# Reading a minibinder's interface with UPF0260 protein AY605_03845

A tryptophan on a loop is the most distinctive residue of this site on the bacterial UPF0260 protein AY605_03845, a surface otherwise rich in aspartate, glutamate and isoleucine. The binder is a helical protein of 75 residues. Every structure and binding outcome here is computed rather than measured.

Target sequence: MSDTLRPEFWKNYSLAELTQAEWEALCDGCGLCCLIKLEDEDTQEVAYTKVACKLLDCTTARCSNYPDRLQYVPDCIQLTPEKLQTIHWLPSSCAYRRVEQGKSLPSWHYLVSGSRESVIQARKSAAGRCLSESDIHEDDIEDYIVRWVR

Starting binder: GLSYEEYLRRARSSSMEEIRLTARFLRSKARYLRNMKANAGLSPEEEVEYREALRAFKAWDLAFRERMREEEAAQ

Each mutant is made from, and compared with, the working design, meaning the best so far.

## Alanine 38 to arginine

The binder's Ala38, on helix 2, rests against target Ile77 and Ile87. Arginine is predicted to make the binder less sticky, so alanine stays. No reliable pose emerges, but a long, charged side chain plausibly suits this greasy spot poorly.

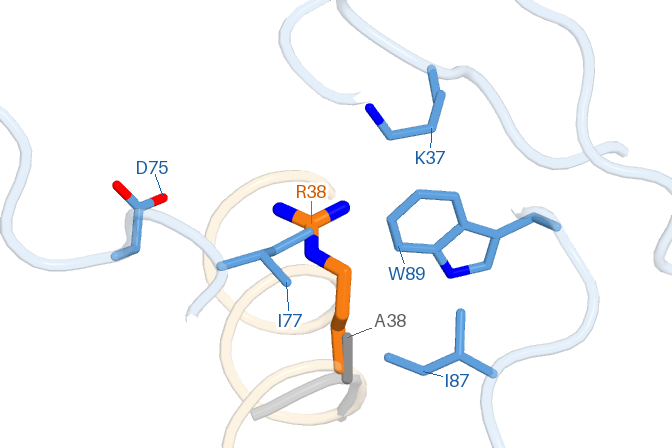
Alanine 38 (gray) to arginine (orange), overlaid on the earlier pose, with target Ile77, Ile87 and Trp89 in blue. Only one of the repeated predictions is pictured each time, with dashes for its possible hydrogen bonds; the discussion ignores those that don't recur across predictions.

## Asparagine 35 to lysine

Asn35 on helix 2 hydrogen-bonds to both the backbone and side chain of target Asp75 and touches Ile77. The lysine mutant is dropped, with weaker predicted binding. Its placement is uncertain; presumably a complementary charge cannot replace the short amide's hydrogen bonds.

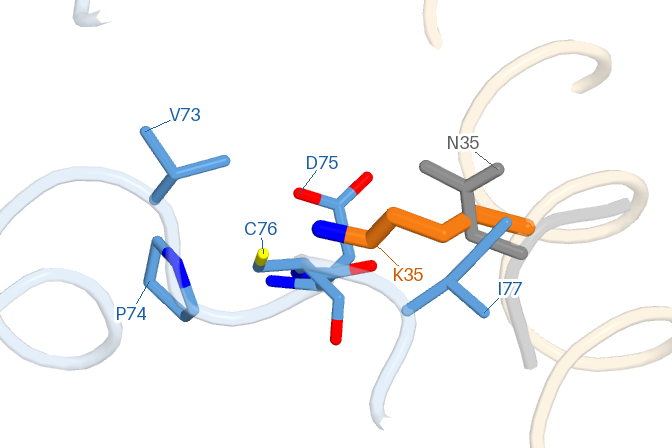
Asparagine 35 to lysine, overlaid on the earlier pose, near target Asp75, Cys76 and Ile77.

## Arginine 20 to alanine

The binder's Arg20, on helix 2, forms a salt bridge with target Asp139. Swapping in alanine is expected to weaken binding, and arginine stays. The complex cannot be modelled with confidence, though losing that bridge is the likely cost.

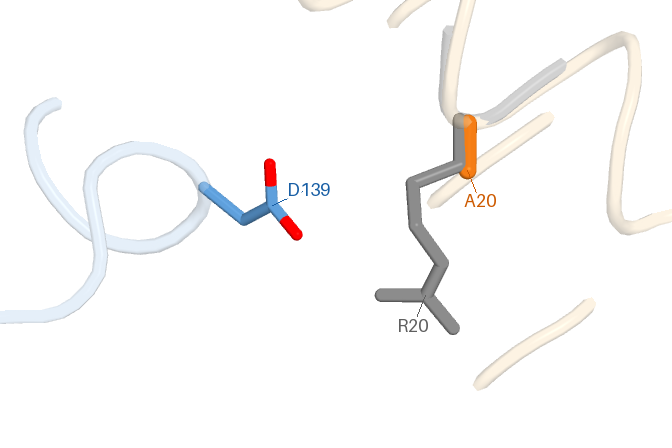
Arginine 20 to alanine, overlaid on the earlier pose, beside target Asp139.

## Arginine 24 to histidine

One turn along, Arg24 lies against target Glu138 and bridges to it and Asp139. This mutant's predicted affinity sinks below the working design's, and it is set aside. There is no dependable pose to explain why.

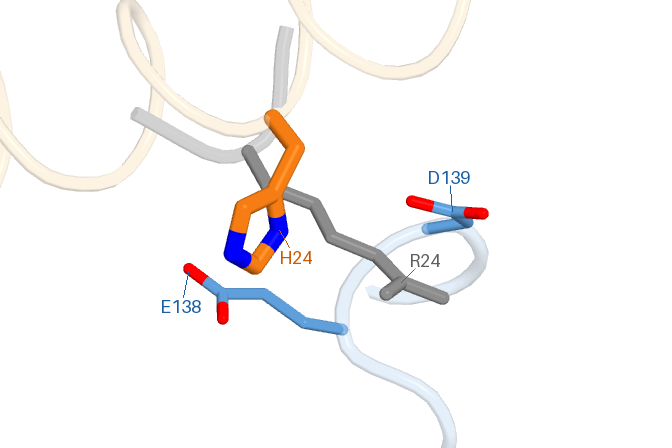
Arginine 24 to histidine, with target Glu138 and Asp139.

## Aspartate 61 to histidine

On helix 3, the binder's Asp61 sits close to another negative charge, target Glu142. Histidine renders the binder stickier in the prediction and joins the working design. Its ring leans on Glu142, and relief of charge repulsion probably contributes to the gain.

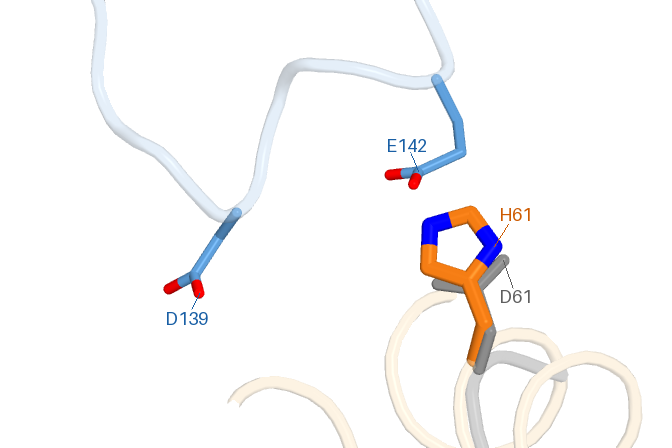
Aspartate 61 to histidine, with target Asp139 and Glu142.

## Arginine 34 to phenylalanine

Arg34 on helix 2 touches target Lys37 and hydrogen-bonds to its backbone. The phenylalanine mutant is a keeper, predicted to bind far better. The ring nestles among target Lys37, Val46, Ile77 and Trp89. Burying this largely nonpolar patch seems to outweigh losing both the arginine's hydrogen bond and one from the backbone of binder Asn39 to target Lys83. The working design now carries Phe34 and His61.

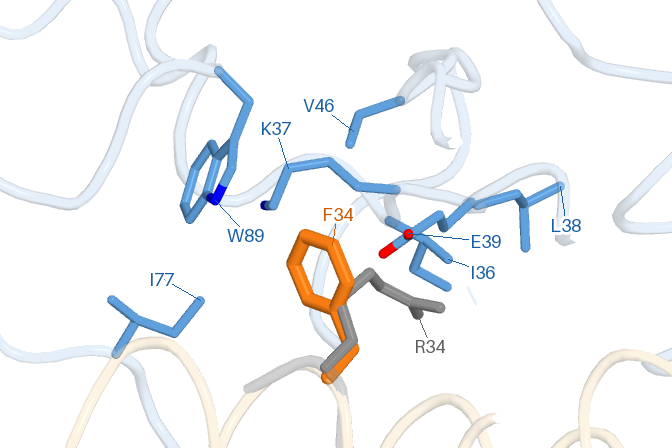
Arginine 34 to phenylalanine, among target Lys37, Val46, Ile77 and Trp89.

## Arginine 31 to histidine

Arg31, also on helix 2, contacts target Ile36 and pairs with Glu133. Swapping in histidine leaves a far weaker predicted binder, so arginine stays. The Ile36 contact survives, but the salt bridge goes. Binder Arg24 also loses its bridge to Asp139, and binder Arg27 its links to Glu138 and Glu142, suggesting that these arginines depend on one another.

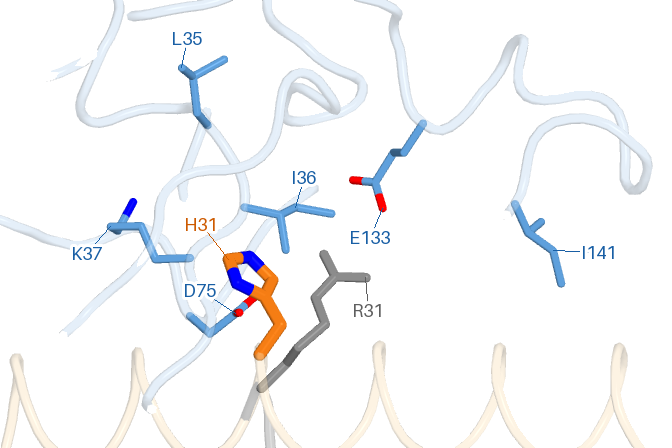
Arginine 31 to histidine, with target Ile36, Glu133 and Ile141.

## Arginine 20 to histidine

This substitution again replaces the binder's Arg20, a salt-bridge partner of target Asp139. Computed affinity falls below the working design's, and the mutant is dropped. Histidine touches and hydrogen-bonds to Asp139, while binder Arg27 picks up target Ile141. Together with the alanine result, this suggests that position 20 needs the charge itself.

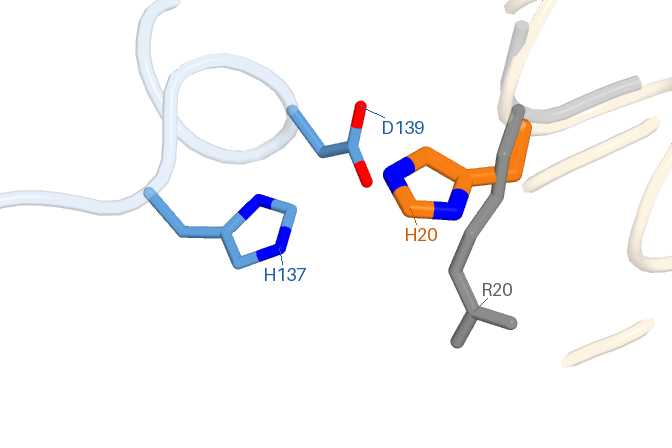
Arginine 20 to histidine, with target His137 and Asp139.

## Histidine 61 to arginine

The binder's His61 rests on target Glu142. Arginine makes the modelled binder no more or less sticky, so histidine stays. It keeps that contact, bridges to target Glu142 and Asp143, and hydrogen-bonds to the Asp139 backbone. Perhaps the cost of desolvating and ordering a flexible side chain cancels these additions.

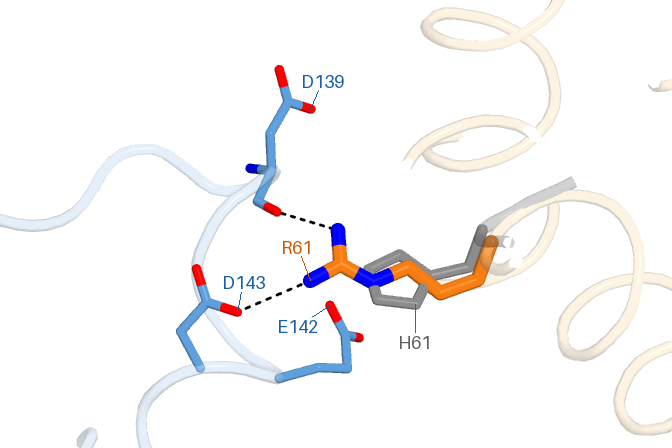
Histidine 61 to arginine, with target Asp139, Glu142 and Asp143.

## Histidine 61 to tyrosine

Here a larger ring replaces the histidine lying against target Glu142. The mutant shows no predicted gain or loss and is not adopted. Tyrosine makes the same contact, so the imidazole apparently offers nothing unique.

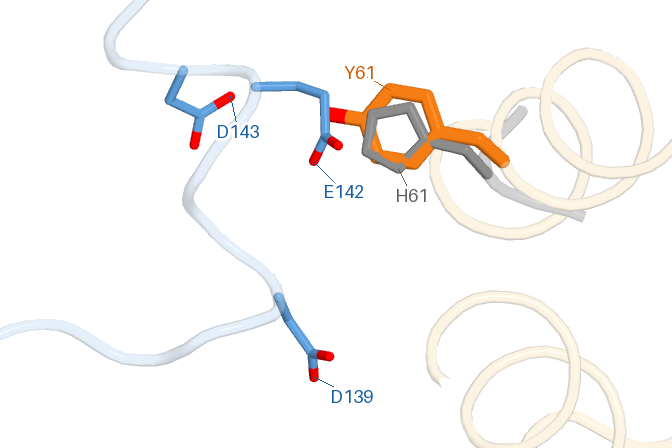
Histidine 61 to tyrosine, with target Asp139, Glu142 and Asp143.

## Alanine 38 to isoleucine

The methyl of binder Ala38 meets target Ile77 and Ile87. Swapping in isoleucine is expected to weaken binding, and alanine remains. Isoleucine keeps both contacts and reaches target Trp89, but binder Phe34 loses Ile77. The extra bulk seems to crowd the neighbouring ring.

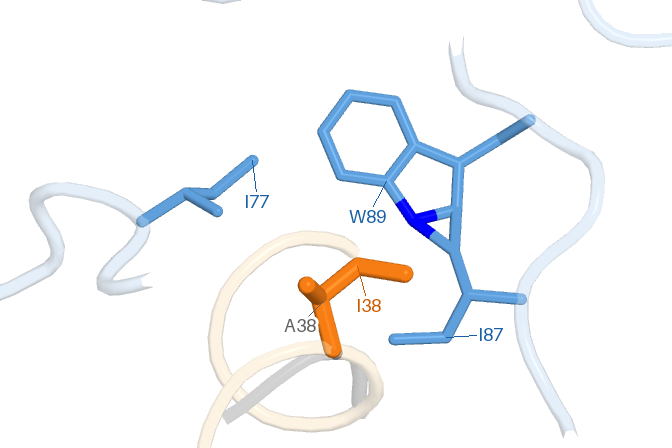
Alanine 38 to isoleucine, with target Ile77, Ile87 and Trp89.

## Histidine 61 to lysine

Lysine puts a flexible amine where binder His61 touches target Glu142. Predicted affinity drops below the working design's, so histidine is retained. Lysine bridges to target Asp140 and Glu142 and hydrogen-bonds to the Asp139 backbone. Meanwhile helix 2 rearranges its contacts around target Glu138: Arg24 lets go, Arg27 trades its hydrogen bond for packing, and Arg31 gains a bridge. Since arginine is tolerated at position 61, this reshuffling is a likelier cause than positive charge.

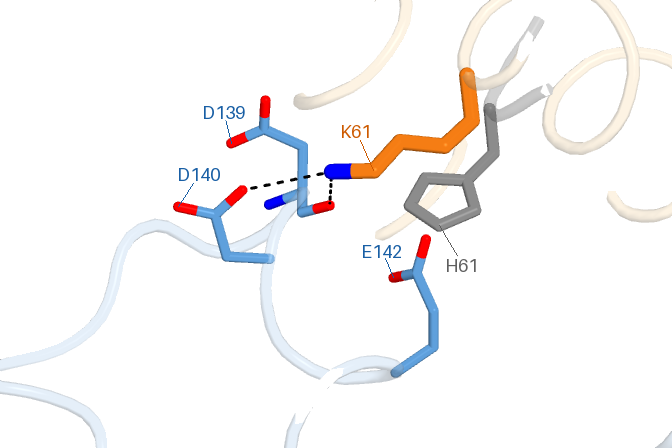
Histidine 61 to lysine, with target Asp139, Asp140 and Glu142.

## Lysine 58 to leucine

Lys58 on helix 3 pairs with Asp42 in a target loop. Leucine renders the binder far less sticky in the prediction and is rejected. It only grazes target Glu41, apparently giving up a valuable salt bridge with little to bury in return.

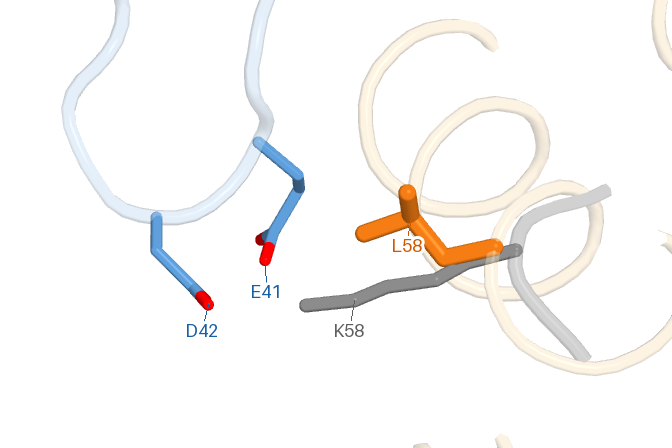
Lysine 58 to leucine, with target Glu41 and Asp42.

## Alanine 38 to leucine

Leucine offers a differently branched side chain where binder Ala38 touches target Ile77 and Ile87. This mutant is dropped, with far worse predicted binding. Leucine contacts target Lys37, Ile77 and Trp89, and its backbone hydrogen-bonds to Trp89. Binder Phe34, however, leaves Ile77 and Trp89 for target Leu38 and Glu39. As with isoleucine, the two binder side chains probably compete for one patch.

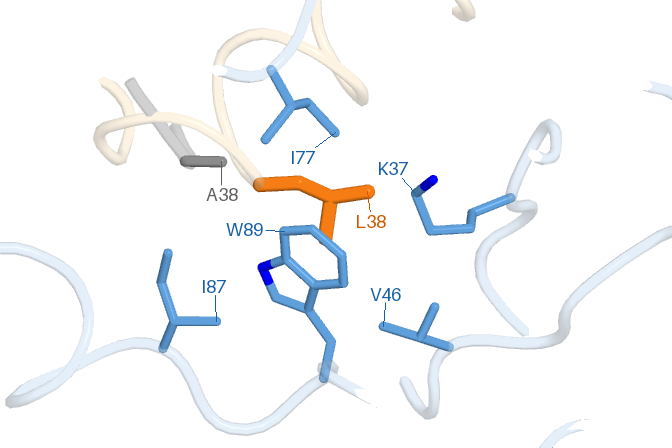
Alanine 38 to leucine, with target Lys37, Ile77, Ile87 and Trp89.

## Arginine 27 to histidine

Arg27 on helix 2 hydrogen-bonds to the backbone of target Glu138 and bridges to Glu142. Swapping in histidine is predicted to weaken binding greatly, so arginine stays. Histidine touches only target Ile141, and binder Arg24 loses its bridge to Glu138, although binder His61 gains a hydrogen bond to Glu142. The short, mostly neutral ring presumably cannot span arginine's two partners.

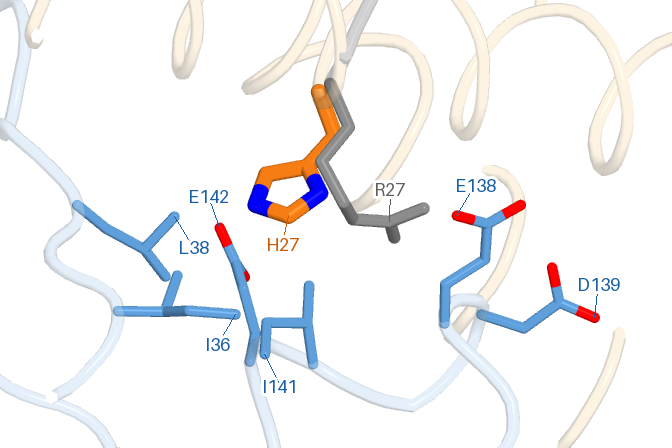
Arginine 27 to histidine, with target Glu138, Ile141 and Glu142.

## Arginine 24 to serine

The binder's Arg24 bridges target Glu138 and Asp139. With serine, predicted affinity stays about level, and the working design is unchanged. Serine makes a hydrogen bond to Glu138. The bridges therefore look dispensable, so lost charge alone is unlikely to explain the earlier histidine result here.

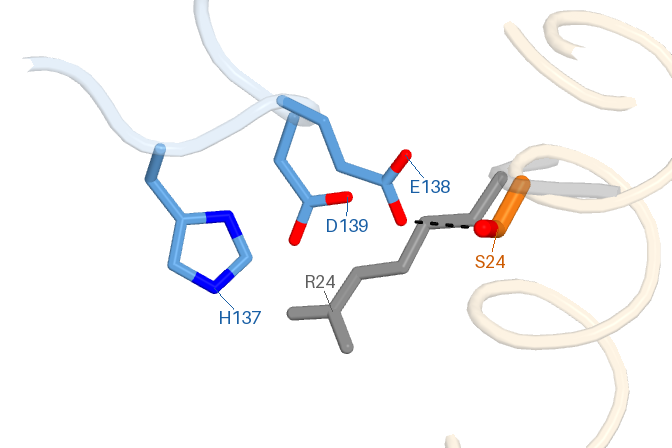
Arginine 24 to serine, with target His137, Glu138 and Asp139.

## Arginine 55 to lysine

Arg55 on helix 3 forms a salt bridge with target Glu41. Lysine leaves the modelled binder about as sticky as before and is not carried forward. It lies against Glu41 without bridging, so a nearby positive charge may suffice.

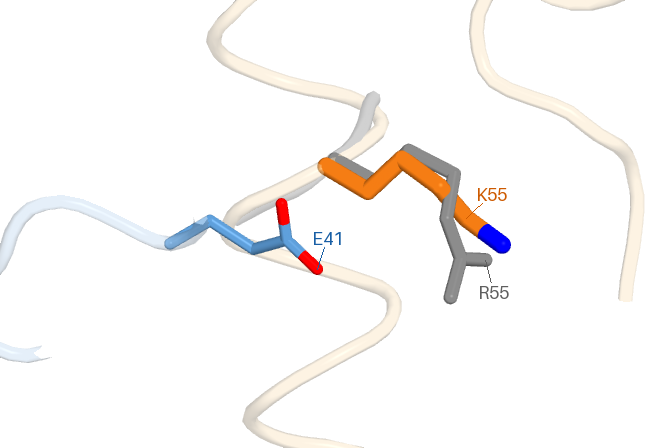
Arginine 55 to lysine, beside target Glu41.

## Serine 14 to alanine

Ser14, in a binder loop, has no consistent contact with the target. The alanine mutant brings neither gain nor loss in predicted binding, and serine stays. Alanine also sits clear of the interface, which probably explains the indifference.

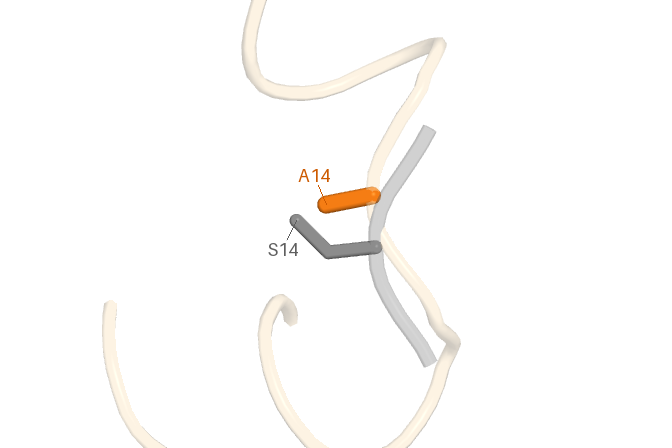
Serine 14 to alanine, with no target residue near enough to draw.

## Phenylalanine 64 to leucine

Phe64 on helix 3 lies against target Asp139. Swapping in leucine is expected to give an equally good binder, so phenylalanine remains. Leucine preserves the contact, suggesting that it needs no aromatic ring.

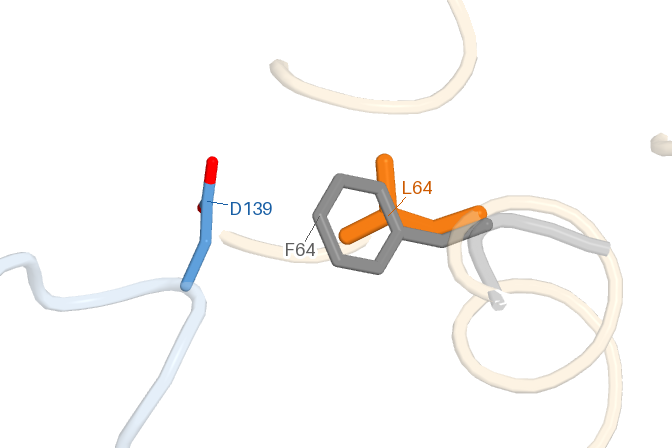
Phenylalanine 64 to leucine, beside target Asp139.

## The resulting design and what the target wants

The best design combines arginine 34 to phenylalanine with aspartate 61 to histidine. It is predicted to bind far better than the start, through a confidently modelled interface.

Final binder: GLSYEEYLRRARSSSMEEIRLTARFLRSKARYLFNMKANAGLSPEEEVEYREALRAFKAWHLAFRERMREEEAAQ

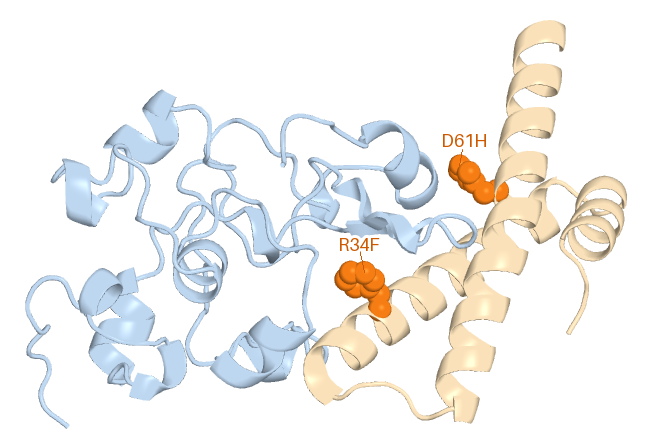
The final complex, with the target pale blue, the binder pale orange, and binder Phe34 and His61 as orange spheres.

The predictions favor a hydrophobic anchor supported by well-placed positive charges. On the binder, that means phenylalanine at 34 against the target's Val46, Ile77 and Trp89, a small alanine at 38 to leave it room, and asparagine at 35 to hydrogen-bond with target Asp75. They favor binder Arg27, Arg31 and Lys58 strongly, and Arg20 as well, paired respectively with target Glu142, Glu133, Asp42 and Asp139.

Other binder positions allow more choice. Histidine, tyrosine and arginine serve about equally at 61, and serine at 24, lysine at 55 and leucine at 64 are tolerated. The predictions disfavor aspartate or lysine at 61, bulk at 38, leucine at 58, and histidine in place of the arginines at 20, 24, 27 or 31. An added contact is best judged by what happens to its neighbours, because here the modelled interface often loses one grip as it gains another.